# Substitutions in a minibinder against a clostridial nuclease domain protein

The target is the Phage-Barnase-EndoU-ColicinE5/D-RelE like nuclease 3 domain-containing protein from Clostridia.

Target sequence, possibly a single domain: MESRFCTYKRVGYLRRKIASELGIGFTGVIYASPGVLKHIIKRHGKQLDKKTRDGILDRMKKILEEPDYIGIYKNEQGQTAVEFIKTMYTNLLLGVEVDEENEYIYVTTMYPITDKKIANRIYSGKLIEMKSIK

Starting binder sequence: NEEEELREALEEINRVGRPEIAEILREYDDLAGGEEDIDVEIVSYSRRDNDDGEEEWKVRFRVNFEDEDGEPRERNMLIPFTRERPRQ

Predicted starting complex, target first:
């Protein structure tokens, strides 16, 4: 019998280079739920061009494959969150949360970010440029 | 009944999950073969309903396999799944 269960989409992999730089003790697949895709479109869809809205998964994969900046913080619930930023035609921020107990990584959001906000976060030490990591 | 429905769901999850696990292990953990070369056991699961009428499951698998050098390896993996909730 054919099953109706589907896995979430695999959009990236937290590689050792990035995990080590951010102090995360494991590597693993990064998942995107169907719900997060709908959330991004509902909350940020008007800020995204049509090409990005129609190819959200491909955009996530591109950001995670070759981010330009990364950052880590603890959210208000105490969960580890990681930001990936790609500067291209439009600067996009992809947010993930890291469940360290379960070694599980999932996308929480994606939205445009201005050059000014990126620069401010670099100056305050909240973002690291990927080219500076050996 | 509820017990039988759960058993059937876990069997389906195992069936869908085996090829996914094999693909992940081949890409990142040196599995030389395919899904026929791994031993997969469900060790725990959680389930919740979402706002879109779907069940969301997170299933922890214990996976045993041999790497490219023939050494036994064990991984614990949490894999998320969805399916549509039954209609009323």

All structures here, and all verdicts on whether binding rises, falls or holds steady, are computed rather than measured.

## p.Glu20Ser/p.Pro80Thr

How does a candidate with small hydroxyl side chains in the binder's first helix and third strand compare with the template, the best design so far?

Result: It comes out far behind in the prediction. Glu20 lies against target Thr7 and forms a salt bridge with Arg10, whereas serine only grazes Thr7. Thr80 keeps proline's contacts with target Tyr8 but leaves Tyr31 and Tyr104. The binder also shifts, losing contacts with target Arg10, Lys38 and Tyr104 from other positions. Either substitution could be responsible.

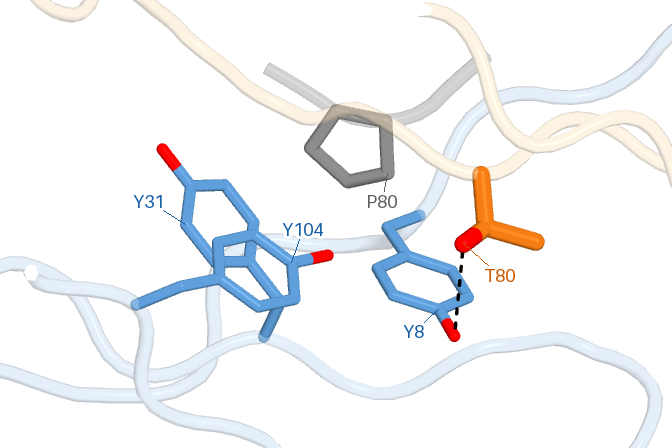
The p.Pro80Thr substitution beside target Tyr8, Tyr31 and Tyr104, with the old side chain gray, the new one orange and target residues blue. Only one of the repeated predictions is pictured each time, with dashes for its possible hydrogen bonds; only those that persist from model to model count as bonds in the text.

## p.Glu56Val/p.Lys58Asn

What follows from shortening two charged side chains in the binder's second strand?

Result: The predicted effect is strongly negative. Val56 sits more closely on target Tyr8 than glutamate does, but Asn58 gives up lysine's packing on target Tyr104, and binder Arg60 loses its hydrogen bond to Asn102. New contacts with target Arg10 do not compensate. Lysine's long hydrocarbon stem may matter here, though the pairing leaves that unproven.

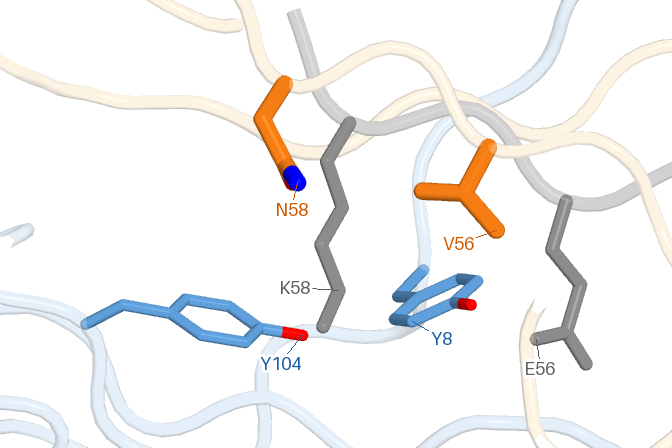
The p.Glu56Val/p.Lys58Asn substitutions with target Tyr8 and Tyr104.

## p.Ile24Phe

Does an aromatic ring suit this position in the first helix?

Result: This candidate falls well behind in the prediction. Ile24 rests against target Arg10 and Val29, while phenylalanine retains only Val29. Both side chains are hydrophobic, so shape is the likely issue: a compact branch seems to fit where a broad, flat ring does not.

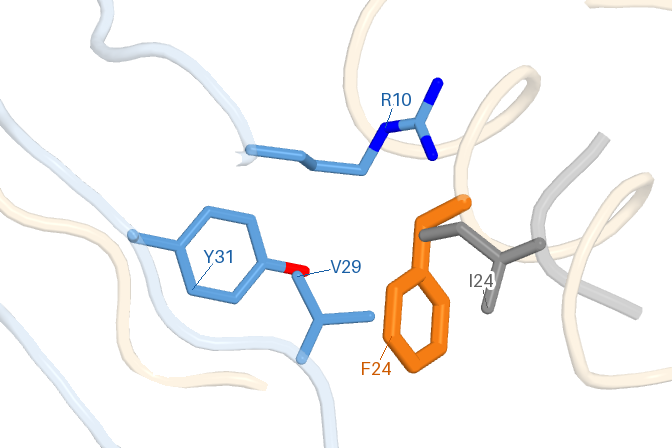
The p.Ile24Phe substitution near target Arg10, Val29 and Tyr31.

## p.Leu78Met

What does a more flexible hydrophobic residue do in the third strand?

Result: Predicted binding is essentially unchanged. Methionine preserves leucine's packing on target Tyr104 and also reaches Asn102. Either side chain appears to cover the tyrosine adequately, and the extra reach brings no clear benefit. The template keeps Leu78.

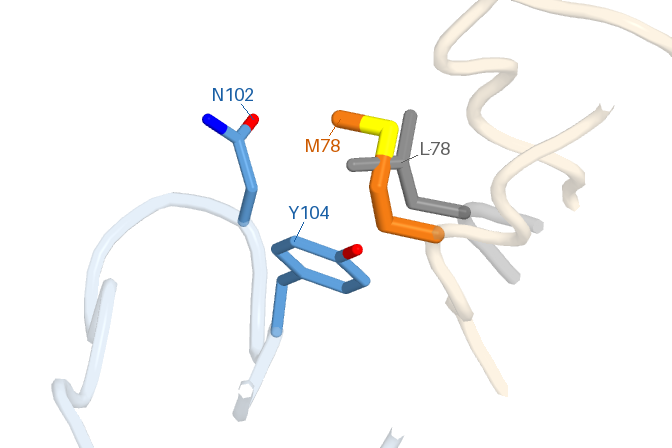
The p.Leu78Met substitution with target Asn102 and Tyr104.

## p.Glu12Trp/p.Trp57Leu

What happens when the first helix gains a tryptophan and the second strand loses one?

Result: The predicted effect is negative. Both positions touch target Phe5 before and after. Trp12 additionally lies along target Ser3 and Arg4 and hydrogen-bonds to the Ser3 backbone, while binder Glu56 gains a hydrogen bond to Tyr8. These gains do not explain the decline. Leucine may enclose Phe5 less fully than Trp57 does, but neither substitution is tested alone.

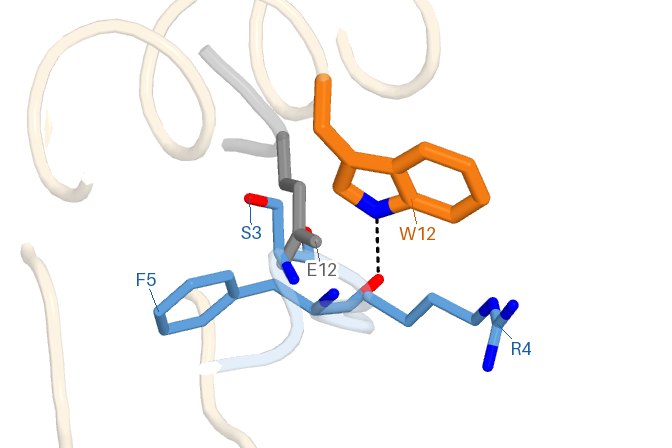
The p.Glu12Trp substitution beside target Ser3, Arg4 and Phe5.

## p.Glu20Gly/p.Glu23Arg

How does the binder fare with glycine and arginine replacing two glutamates in the first helix?

Result: It trails the template by a wide margin in the prediction. Both glutamates form salt bridges with target Arg10. Gly20 loses that pairing and the packing on Thr7, and Arg23 brings a positive charge close to Arg10. Binder Phe81 also slips off target Phe5, although Glu12 gains a hydrogen bond to Ser3. Lost packing, charge repulsion and glycine's tendency to loosen helices could all contribute.

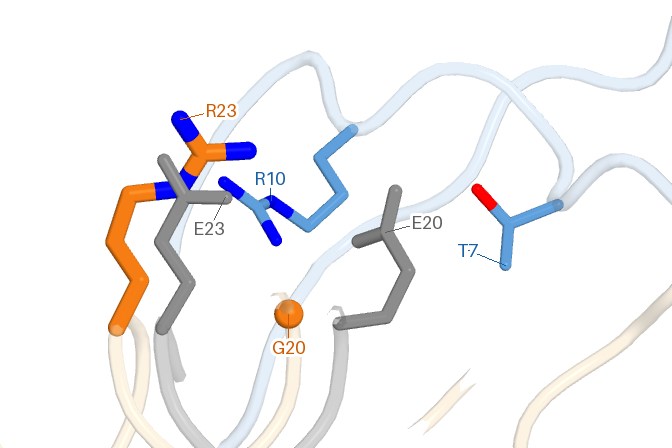
The p.Glu20Gly/p.Glu23Arg substitutions with target Thr7 and Arg10.

## p.Phe81Tyr

Does adding a hydroxyl to this third-strand ring matter?

Result: The predicted effect is neutral. Tyrosine keeps phenylalanine's packing on target Phe5 and Thr7 and adds Cys6. Binder Pro80 trades its backbone hydrogen bond with Tyr8 for one to Thr7, and Glu12 gains hydrogen bonds to target Ser3 and Arg4. The shared aromatic ring probably does the important work. Phe81 stays in the template.

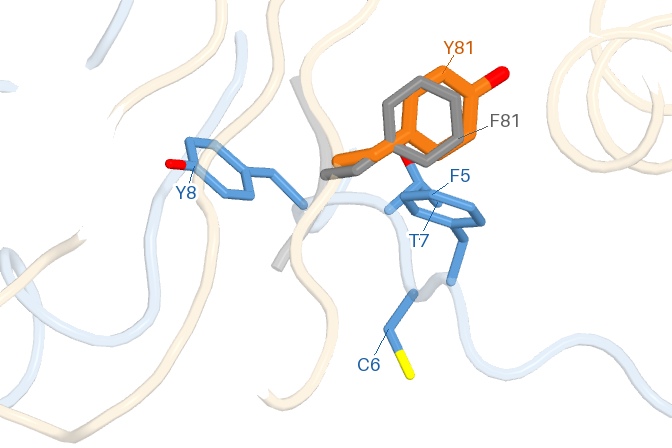
The p.Phe81Tyr substitution alongside target Phe5, Cys6, Thr7 and Tyr8.

## p.Phe81Pro

What about proline at the same position?

Result: Here the predicted effect is sharply negative. The complex cannot be modelled with confidence, so the new contacts are unknown. Proline removes the ring that meets target Phe5 and Thr7, and it lacks a backbone NH. It plausibly also distorts the strand, in which neighbouring Pro80 and Thr82 pair with the target's backbone.

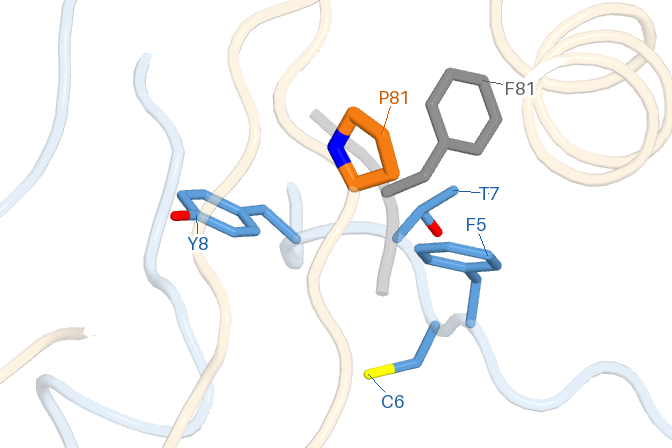
The p.Phe81Pro substitution with target Phe5, Cys6, Thr7 and Tyr8.

## p.Glu20Lys/p.Glu84Met

What comes of reversing a helix charge and placing methionine in the binder's terminal loop?

Result: The candidate draws level in the prediction and is not kept. Lys20 loses the salt bridge to target Arg10 but still packs on Thr7, and binder Glu27 now pairs with Arg10. Met84 just brushes target Arg4, where glutamate has no lasting contact. The negative charge at position 20 therefore looks dispensable, at least when a neighbour can stand in.

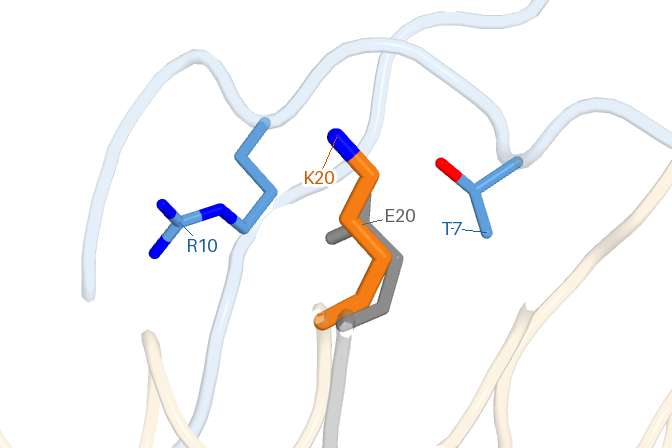
The p.Glu20Lys substitution near target Thr7 and Arg10.

## p.Glu20Gln/p.Glu54Leu

How do an amide in the first helix and a leucine in the second strand perform?

Result: Predicted binding again holds steady, and the template stands. Gln20 gives up the salt bridge to target Arg10 but packs on Thr7 and hydrogen-bonds to it. Position 54 stays clear of the target. Elsewhere, binder Glu12 gains hydrogen bonds, while Pro80 loses its backbone bond to target Tyr8.

Glutamate, lysine and glutamine all pack on Thr7, unlike serine and glycine. Length may thus count for more than charge at position 20, though every replacement there comes with a second substitution.

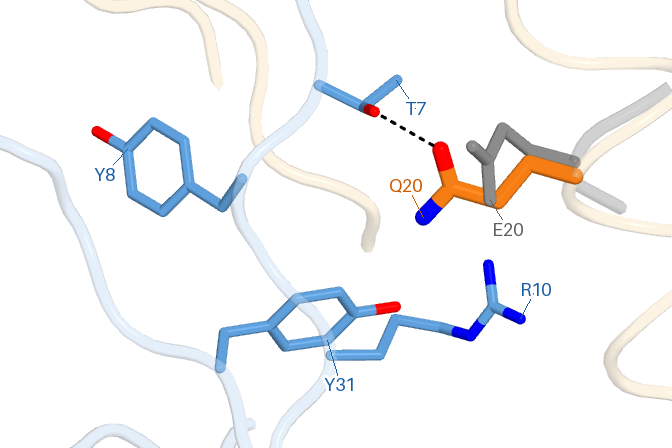
The p.Glu20Gln substitution with target Thr7, Tyr8, Arg10 and Tyr31.

## p.Arg15Leu

What is the effect of exchanging a first-helix arginine for leucine?

Result: The candidate comes out far behind in the prediction, and its placement on the target is uncertain. Arg15 has no persistent contact with the target, so the contacts offer no explanation. It might support the binder's own fold or charge balance.

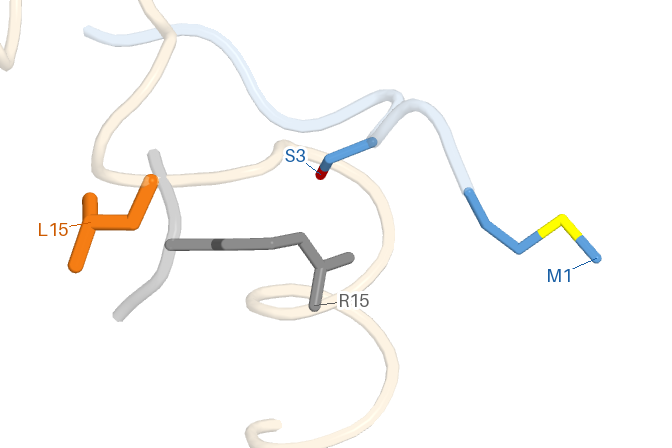
The p.Arg15Leu variant laid onto the template's pose, near target Met1 and Ser3.

## p.Glu23Pro

How does the first helix respond to proline?

Result: The predicted effect is negative. Pro23 scarcely reaches target Arg10, with which glutamate forms a salt bridge, and binder Glu20 loses its bridge to Arg10 too. Binder Glu84 gains a backbone hydrogen bond to target Ser3. Both candidates lacking Glu23 fall behind, which suggests its charge is useful, although proline may also bend the helix.

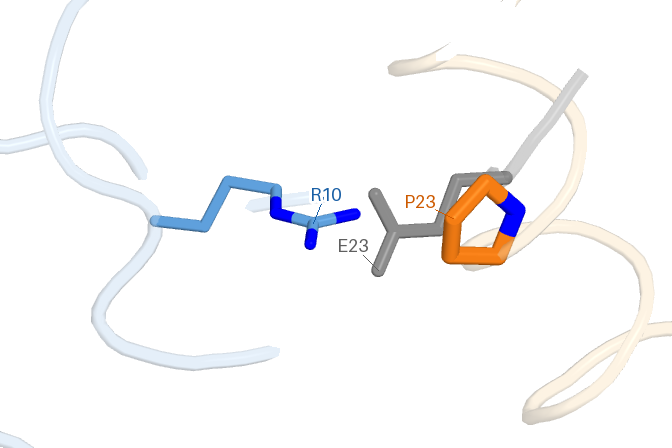
The p.Glu23Pro substitution beside target Arg10.

## p.Ala9Tyr/p.Pro80Ile

What do larger side chains in the first helix and third strand bring?

Result: A large setback is predicted, with no reliable model of the complex. In the template, Ala9 sits against target Phe5, where tyrosine may be too bulky. Pro80 nestles among target Tyr8, Tyr31 and Tyr104, which may prefer its compact ring to a branched side chain such as isoleucine or threonine. Neither explanation is tested separately.

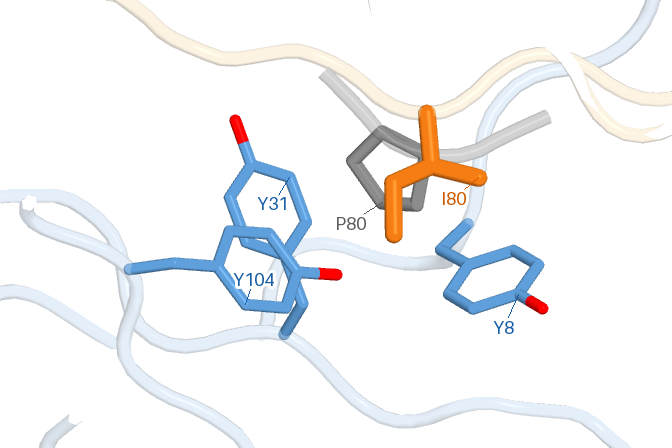
The p.Pro80Ile substitution among target Tyr8, Tyr31 and Tyr104.

## p.Asp29Tyr/p.Asp49Ile

What changes when aspartates in the loop after the first helix and in the first strand become tyrosine and isoleucine?

Result: This candidate comes out ahead in the prediction and becomes the template. Neither aspartate has a stable contact with the target. Tyr29 packs against target Tyr13 and hydrogen-bonds to it, using both ring and polar character, while binder Tyr28 now also touches target Val29. Ile49 remains off the interface. Tyr29 is the more visible explanation, but isoleucine suits strands and could help by steadying the fold.

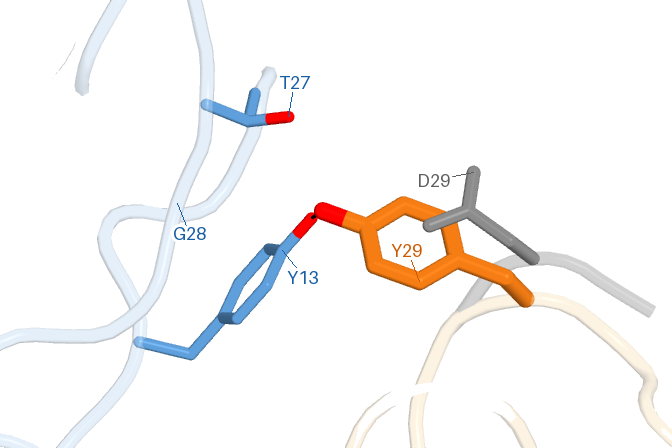
The p.Asp29Tyr substitution with target Tyr13, Thr27 and Gly28.

## p.Arg83Ala

How does trimming a third-strand arginine to alanine affect the new template?

Result: The predicted effect is positive, and the substitution is carried forward. Alanine still packs on target Arg4 and Phe5, as arginine does. Around it, binder Glu55 forms a salt bridge with Arg4, Glu84 pairs with the Arg4 backbone, and Thr82 reaches target Pro34. Removing a bulky positive side chain next to Arg4 probably eases crowding and repulsion, letting the backbone pairing extend.

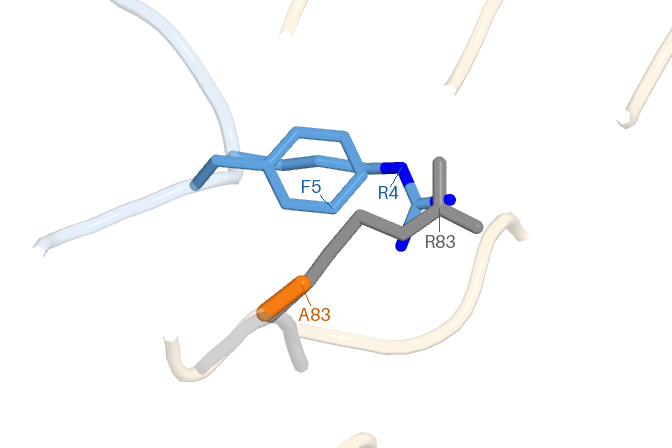
The p.Arg83Ala substitution beside target Arg4 and Phe5.

## p.Arg26Gln

Does neutralizing an arginine late in the first helix make a difference?

Result: The candidate and the template are about even in the prediction. Neither side chain engages the target consistently, and both suit a helix, which may explain the tolerance. Arg26 is retained.

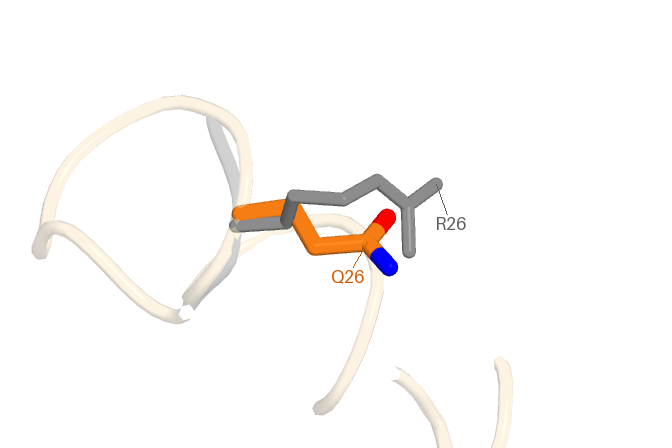
The p.Arg26Gln substitution, with no target residue close enough to be drawn.

## The final design: p.Asp29Tyr/p.Asp49Ile/p.Arg83Ala

The best design overall carries these three substitutions. It comes out ahead of the starting binder in the prediction, and its interface is modelled with confidence.

Final binder sequence: NEEEELREALEEINRVGRPEIAEILREYYDLAGGEEDIDVEIVSYSRRINDDGEEEWKVRFRVNFEDEDGEPRERNMLIPFTAERPRQ

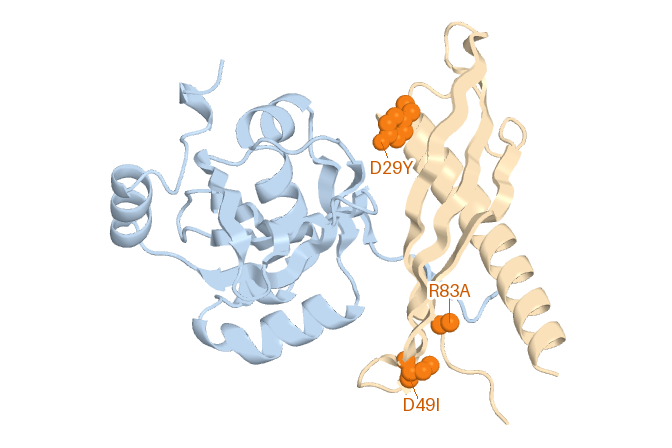
The whole final complex, with the target pale blue, the binder pale orange and side chains that differ from the start as orange spheres.

## What this target wants from a binder

The predictions favor a binder strand that pairs with the target's backbone at Tyr8, Cys6 and Arg4, through binder Pro80, Thr82 and Glu84. Along it, they favor proline at 80 among the target's tyrosines, phenylalanine or tyrosine at 81, and a small, uncharged residue at 83, with Glu55 nearby to meet target Arg4.

Target Phe5 is surrounded by binder Ala9, Glu12, Ile13, Trp57, Phe81 and Ala83. Target Tyr104 takes leucine or methionine at binder position 78, together with Lys58. From the helix, the predictions favor a long side chain at 20 for target Thr7, an acid at 23 for Arg10, and isoleucine at 24. Binder Tyr28 and Tyr29 cover target Tyr13. The evidence for positions 9, 12, 20, 29, 57, 58 and 80 comes only from paired substitutions.

The predictions disfavor proline at 23 or 81, phenylalanine at 24, arginine at 83 and leucine at 15, even though position 15 lies off the interface. More tentatively, they argue against short residues at 20 or 58, a positive charge at 23, bulk at 9 and replacing Trp57 or Pro80.